The target was a DUF5615 domain-containing protein from Candidatus Portnoybacteria.

Target sequence: MKGFIADENIAPIVIKTLRDKGFDVLGIGENKFYAMNDEEILKLAEKQKRIIITHDKDFGNLIHQFHQKHRGVILLRLRDQSPQNVIRYLIPFLKKFKLKKLEDKLIIIREGVVKIL

Starting minibinder sequence: SLTSEQKYYRQIMSLLINAEDLKKTAKKLDKIMKKMSDKDKLKVGQEMQNFMGPNSEPGKEMLKAFEEAAKKGPSKEALKIVKIFNDWLNPN

Predicted structure:
């Protein structure tokens, strides 16, 4: 497990915070010239053995309903999607669980609740 | 609106991400790069390095390959570019 891919909707400060904590993160939004579609992001994540971090519930539905191959997805379903709130819930979760335990899972993070599928 | 290097970057990234046959992909890349100015080849190489990691060995090798394509023509470098990206994409 190499680390994470953050989709284009993940704020730069979230990516920086993850990197400061020692996580290897590929930031899709940092590639300003190419808007990868969801299938391309899935392919890149599968090939590089990266867990996807996203706010997009349609991305999670795409994987779950269509059985798309993936190496893990963290779906952020927070009511407050501000970068500070993402950091508040995401970072403690990642400190609690080793990346190997998150492999190939769909993980839904809400305020105070984590669902692992 | 997109600049010429941005349009070529999009074509090349889509081609490389979706590559299945490296030799066929290299032929397609060669055709694209033959239409590119040397300036656009250098700019695309820089953006690919930045995406792949500006200090990473695959990123540095990628920029160098685009520089050589600008100097010597793309036909000798197209397969090399495809292989560098494929190895970066599949780090096994």
């Amino acid at each position: 497990m190499k680390g994470f891919i953050a989709d284009e909707n993940i704020a730069p400060i979230v990516i920086k915070t993850l990197r400061d904590k020692g996580f290897d993160v590929l930031g899709i939004g940092e590639n300003k010239f190419y808007a990868m579609n969801d299938e391309e992001i899935l392919k890149l994540a599968e090939k590089q053995k990266r867990i996807i971090i996203t706010h997009d519930k349609d991305f999670g539905n795409l994987i779950h309903q269509f059985h798309q191959k993936h190496r893990g997805v963290i779906l952020l379903r927070l009511r407050d999607q501000s970068p500070q709130n993402v950091i508040r819930y995401l970072i403690p979760f990642l400190k609690k669980f080793k990346l190997k335990k998150l492999e190939d899972k769909l993980i839904i993070i809400r305020e105070g609740v984590v669902k692992i599928l | 609106s997109l600049t010429s290097e941005q349009k070529y970057y999009r074509q090349i990234m889509s081609l490389l991400i979706n590559a299945e046959d490296l030799k066929k992909t290299a032929k397609k890349l060669d055709k694209i790069m033959k239409k590119m100015s040397d300036k656009d080849k250098l700019k695309v190489g820089q953006e690919m390095q930045n995406f792949m990691g500006p200090n990473s060995e695959p990123g540095k090798e990628m920029l160098k390959a685009f520089e050589e394509a600008a100097k010597k023509g793309p036909s000798k470098e197209a397969l090399k570019i495809v292989k560098i990206f494929n190895d970066w994409l599949n780090p096994n």

All structures and outcomes below were predicted by computation and assessed at the binding interface, not measured.

## Trial 1: D38K, K41R, W88F

Binder D38 and K41, in helix 3, had no steady contact with the target. W88, in helix 5, lay against target L26, L44 and Q48, with a backbone hydrogen bond to Q48. The variant underperformed the starting design in silico by a wide margin and was dropped. It could not be placed reliably on the target. The smaller phenylalanine may have covered the leucines less well, but the charge reversal at 38 could also have been responsible.

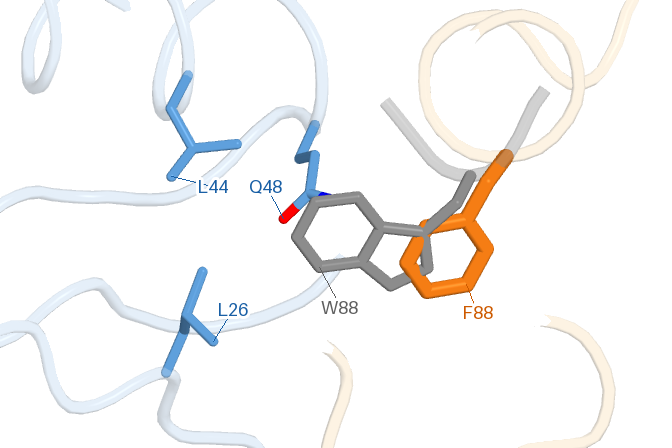
W88F overlaid on the parent's pose near target L26, L44 and Q48, with the old side chain in gray, the new one in orange and target residues in blue. Dashes in these pictures mark polar contacts in a single prediction; the text counts only contacts that most of the models share.

## Trial 2: M13L, L89H, P91H

In the parent, still the starting design, M13 of helix 1 touched target Y34, L89 of helix 5 touched L44 and K47, and P91 of the final loop touched Q48. In silico, this combination underperformed severely, yielding no dependable binding pose. A polar histidine may be a poor partner for target L44, although the effects of the three mutations could not be separated.

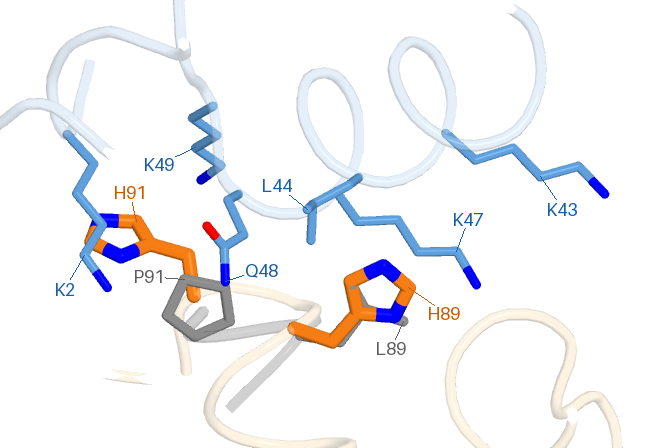
L89H and P91H beside target residues including L44, K47 and Q48.

## Trial 3: K34D

Binder K34 sat in helix 2 and made no lasting target contact. Its replacement with aspartate greatly underperformed the parent in silico, and the position of the binder became uncertain. Interface contacts did not explain this. Aspartate reverses the charge and is a poor helix former, so it may have disturbed the binder's own fold.

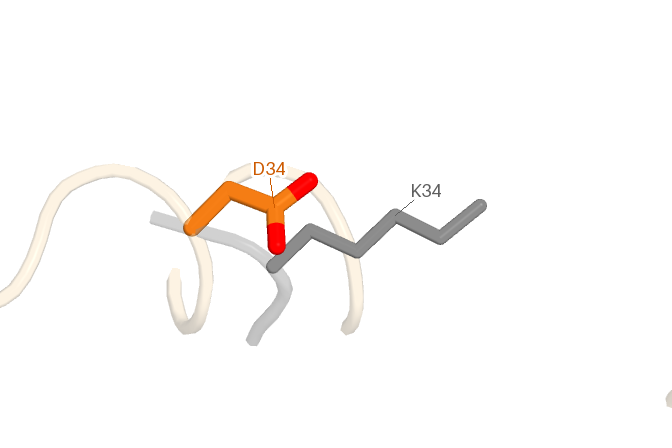
K34D overlaid on the parent's pose, with no target residue close enough to draw.

## Trial 4: L15K

Binder L15 lay in helix 1 without steadily touching the target. With lysine there, the design outperformed the parent in silico and became the new parent. K15 made no steady contact either, so direct interactions did not account for the gain. An indirect effect is plausible, since neighboring binder residues S14, I17 and N18 all faced the target.

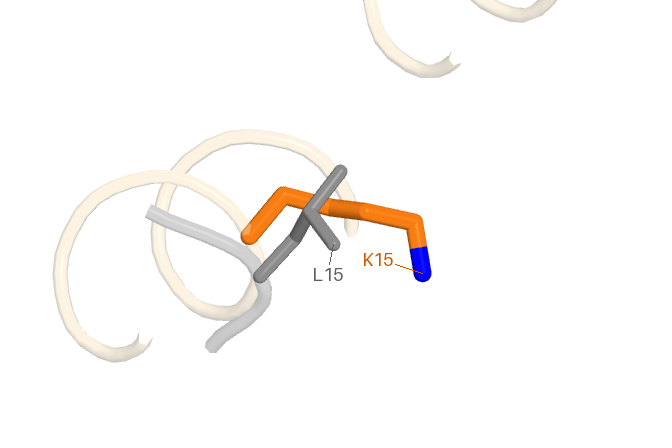
L15K, with no target residue within drawing range.

## Trial 5: E5A, Y9F

Both mutations fell in helix 1. Binder E5 had no steady target contact, whereas Y9 hydrogen-bonded to target N31 and rested against N31, F33 and Y34. The pair underperformed the L15K parent heavily in silico. A5 only grazed F33, and F9 kept the packing but lacked the hydroxyl needed for the hydrogen bond. Further along the helix, S14 lost contact with target Y34, and I17 with Y34 and E40. Helix 1 may have sat less closely without its polar anchor, though E5A could have contributed.

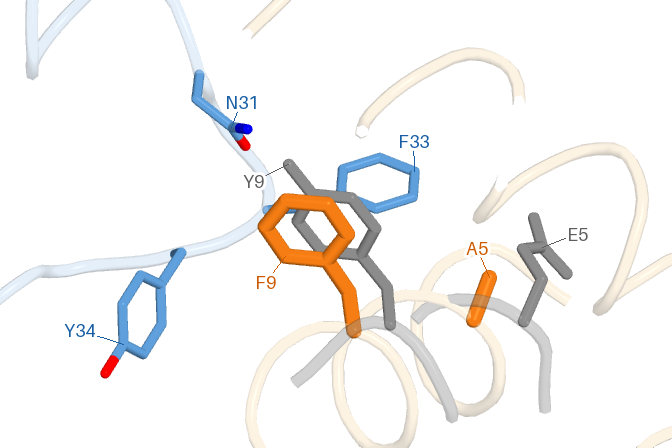
Y9F and E5A near target N31, F33 and Y34.

## Trial 6: M13L

This trial tested M13L alone, at a binder position that packed against target Y34. It underperformed in silico and was not retained. L13 still reached Y34, but binder I17 no longer did. Methionine's long, flexible side chain probably fitted the aromatic ring better than branched leucine, leaving room for its neighbor to pack as well.

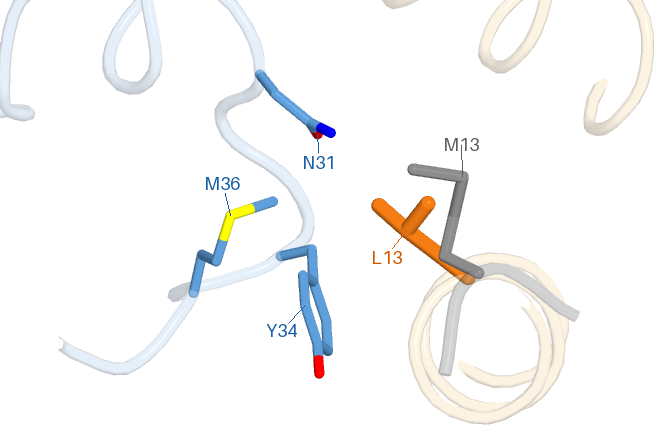
M13L with target N31, Y34 and M36.

## Trial 7: Y9F

Here the only change was removal of the hydroxyl from binder Y9, the residue that hydrogen-bonded to target N31 and touched N31, F33 and Y34. The result was again underperformance in silico. F9 retained contact with F33 alone. Because the mutation was isolated, this trial gave direct support for the value of the hydroxyl, most likely through its bond to the N31 amide.

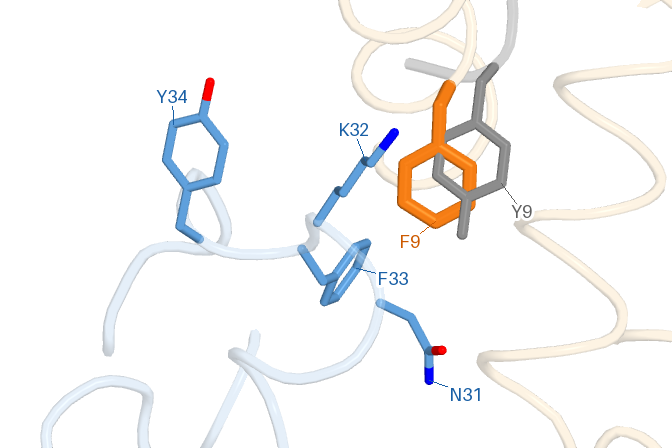
Y9F beside target N31, K32, F33 and Y34.

## Trial 8: Y9F, M13L

The two preceding mutations were combined, altering both the binder's hydrogen-bond partner for target N31 and a residue packed on Y34. Like each single mutant, the double mutant underperformed the parent in silico. F9 touched N31, F33 and Y34, and L13 touched Y34, but the hydrogen bond was absent and I17 again lost Y34. Preserving the ring's packing was apparently not enough.

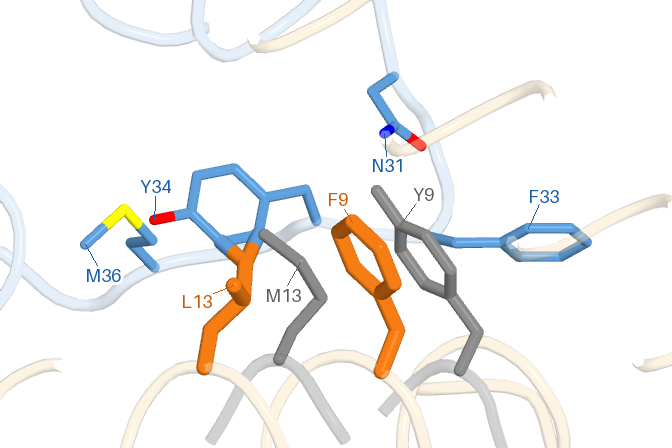
Y9F and M13L with target N31, F33, Y34 and M36.

## Trial 9: E5A, Y9F, E57K

E57K, in helix 4, was added to the mutations of trial 5. Of the original binder residues, only Y9 had steady target contacts, at N31, F33 and Y34. This variant underperformed the parent in silico, though by less than the pair in trial 5. A5 packed against F33, F9 against F33 and Y34, and K57 stayed clear of the target. Binder E47 gained a hydrogen bond to N31 and I17 reached target K43, while S14 and I17 lost Y34 and F51 lost N31. The new bond may have partly replaced that of Y9, but how K57 would promote it was unclear.

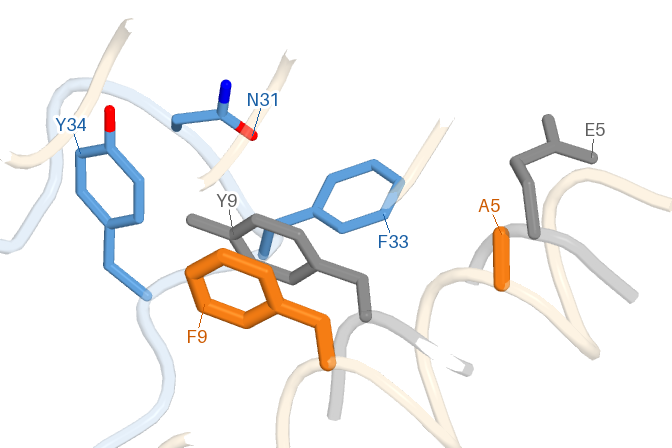
Y9F and E5A shown against target N31, F33 and Y34.

## Trial 10: Y9F, M13N, K64S

Binder Y9 had bonded to target N31 and shared Y34 with M13, while K64, in helix 4, had no steady contact. A large underperformance in silico followed, and the parent was kept. The binder shifted on the target. F9 kept its packing and N13 still touched Y34, but S14 and I17 lost Y34, and binder N90 no longer packed on target K47. A short, polar asparagine probably covered the ring poorly, which may have compounded the loss of the Y9 hydroxyl.

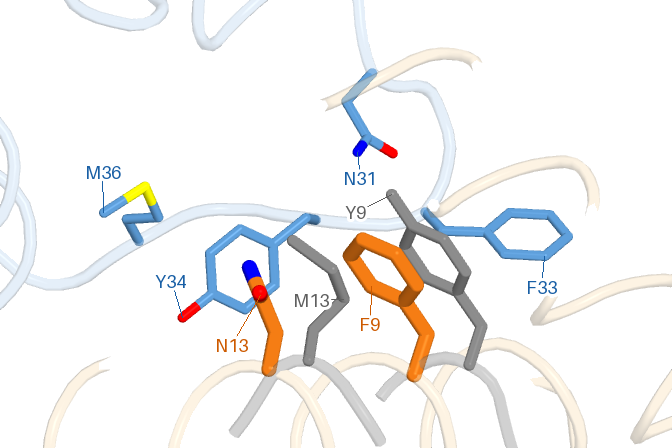
Y9F and M13N near target N31, F33, Y34 and M36.

## Trial 11: Q6W, E47H, W88H

Binder Q6, in helix 1, and E47, in helix 3, both touched target F33, and W88 covered L26, L44 and Q48. The triple mutant underperformed markedly in silico, with no trustworthy pose. Tryptophan at 6 may have crowded F33, and histidine at 88 offered the leucines less nonpolar surface. As in trial 1, a smaller ring at 88 coincided with loss of the pose, but neither trial isolated that change.

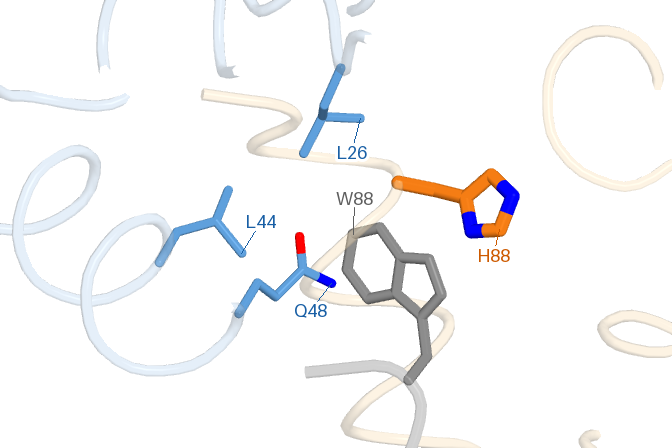
W88H overlaid on the parent's pose beside target L26, L44 and Q48.

## Trial 12: S14L

Binder S14, in helix 1, packed against target Y34. In silico, leucine at this position underperformed by a large margin, and no reliable complex was predicted. The site probably had room only for a small side chain. Leucine can pack well against tyrosine, but here its bulk may have kept the helix from approaching the target.

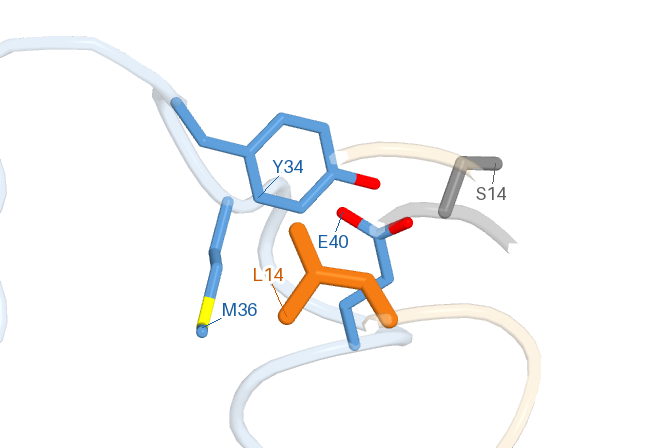
S14L overlaid on the parent's pose near target Y34, M36 and E40.

## Trial 13: L63A

Binder L63 belonged to helix 4 and had no steady contact with the target. Shortening it to alanine underperformed the parent in silico. A63 also stayed off the interface, yet binder N18 lost its hydrogen bond to target K43. The leucine may have supported the packing between binder helices that held the interface residues in place.

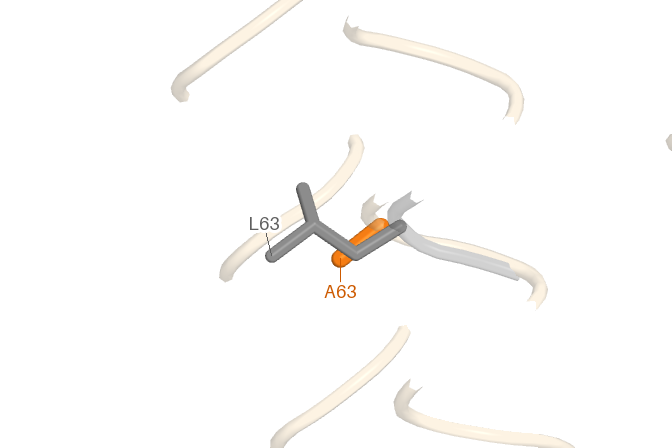
L63A, with no target residue near enough to show.

## Trial 14: R10K, F51W

Binder R10, in helix 1, hydrogen-bonded to the backbone of target F33 and touched F33 and Y34. F51, in helix 3, touched N31 and M36 in the current parent. Together the mutations outperformed that parent in silico, and both were carried forward.

W51 spread across target L26, E30, N31, M36 and L44 and hydrogen-bonded to the backbone of G27. Tryptophan offers both a broader ring and an NH donor that phenylalanine lacks. K10 kept only the packing on F33. Elsewhere, I17 lost Y34, N18 lost its bond to K43, and L89 lost target K47. The contacts pointed to W51 as the likelier source of the gain, although it was not tested alone.

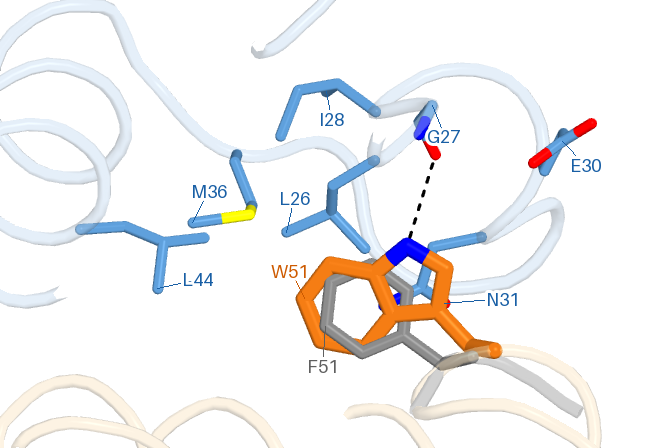
F51W among target residues including L26, G27, E30, N31, M36 and L44.

## Trial 15: E5A, K10R, P58Y

Binder K10, which touched only target F33, was returned to arginine. E5 in helix 1 and P58 in helix 4 had no steady target contacts. The variant outperformed its parent in silico and replaced it, with all three mutations kept.

R10 recovered its hydrogen bond to the F33 backbone and its packing on Y34, both well suited to a flat guanidinium group. The N18 bond to target K43 and the L89 contact with target K47 also returned. A5 and Y58 made no steady contact, though either could have helped by stabilizing a helix. Arginine offered the most direct explanation, but its share was not isolated.

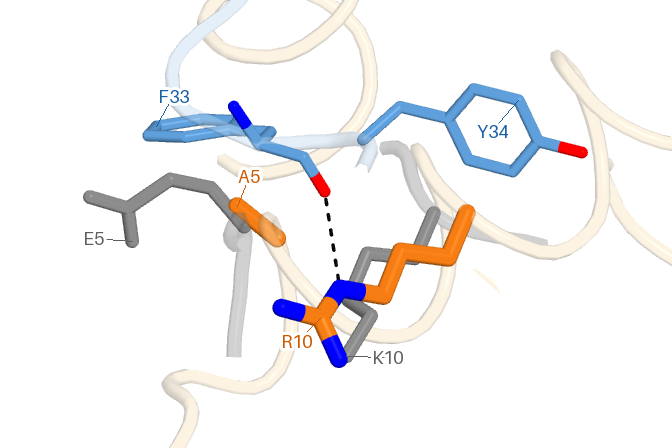
K10R and E5A near target F33 and Y34.

## Trial 16: Y9F, A19N, W51F

Binder Y9 hydrogen-bonded to target N31 and packed on N31, F33 and Y34. W51 bonded to the G27 backbone and covered the surface around L26, M36 and L44, while A19, in a loop, had no steady contact. This set substantially underperformed in silico and was discarded, as no well-defined pose emerged. Removing the hydrogen-bonding groups of both aromatic residues was a plausible cause, though A19N could not be excluded.

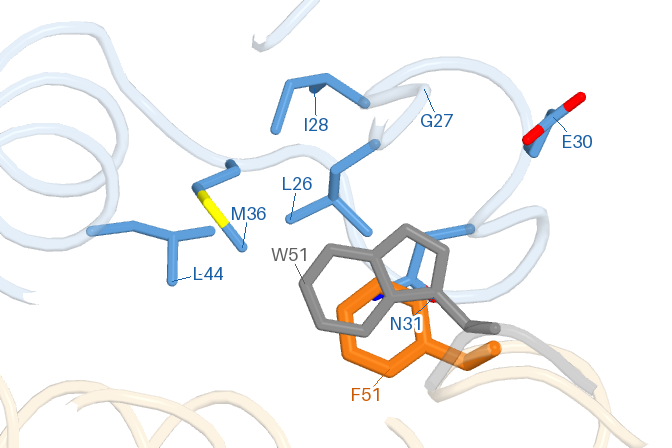
W51F overlaid on the parent's pose near target residues including L26, G27, N31, M36 and L44.

## Final design

The best design came from trial 15 and differed from the start by E5A, L15K, F51W and P58Y. It far outperformed the starting design in silico, and its interface was predicted with confidence.

Final sequence: SLTSAQKYYRQIMSKLINAEDLKKTAKKLDKIMKKMSDKDKLKVGQEMQNWMGPNSEYGKEMLKAFEEAAKKGPSKEALKIVKIFNDWLNPN

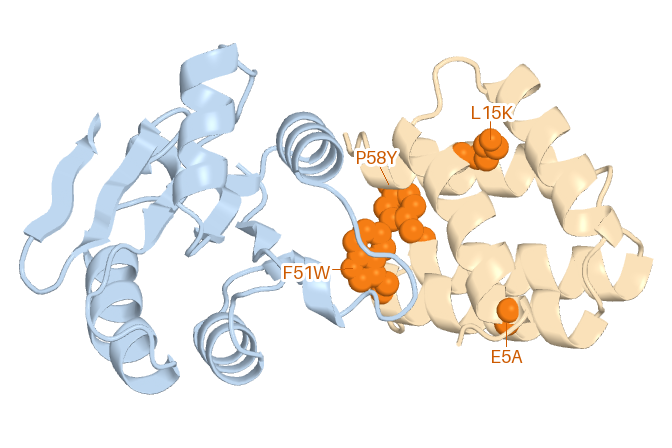
The final complex, with the target in pale blue, the binder in pale orange and side chains that differ from the start as orange spheres.

## What the predictions favored

Around target N31, F33 and Y34, the predictions favored close packing combined with hydrogen bonds. Binder helix 1 supplied a tyrosine at 9 for N31, an arginine at 10 for the F33 backbone, a flexible methionine at 13 and a small serine at 14. Binder Q6 and E47 also lay against F33, I17 packed on Y34 and E40, and N18 bonded to E40 and K43.

On the surface formed by target L26, M36 and L44, the favored designs carried large aromatic side chains. Binder W51 paired broad coverage with a bond to the G27 backbone, while W88, L89 and P91 extended the interface to target K47 and Q48. Evidence for these positions came only from combined mutations.

Single mutations argued against removing the hydroxyl at 9 or placing leucine at 13 or 14, and combined ones cautioned against smaller rings at 88. Positions without target contacts also mattered: the predictions favored lysine at 15, but disfavored aspartate at binder position 34 and alanine at 63.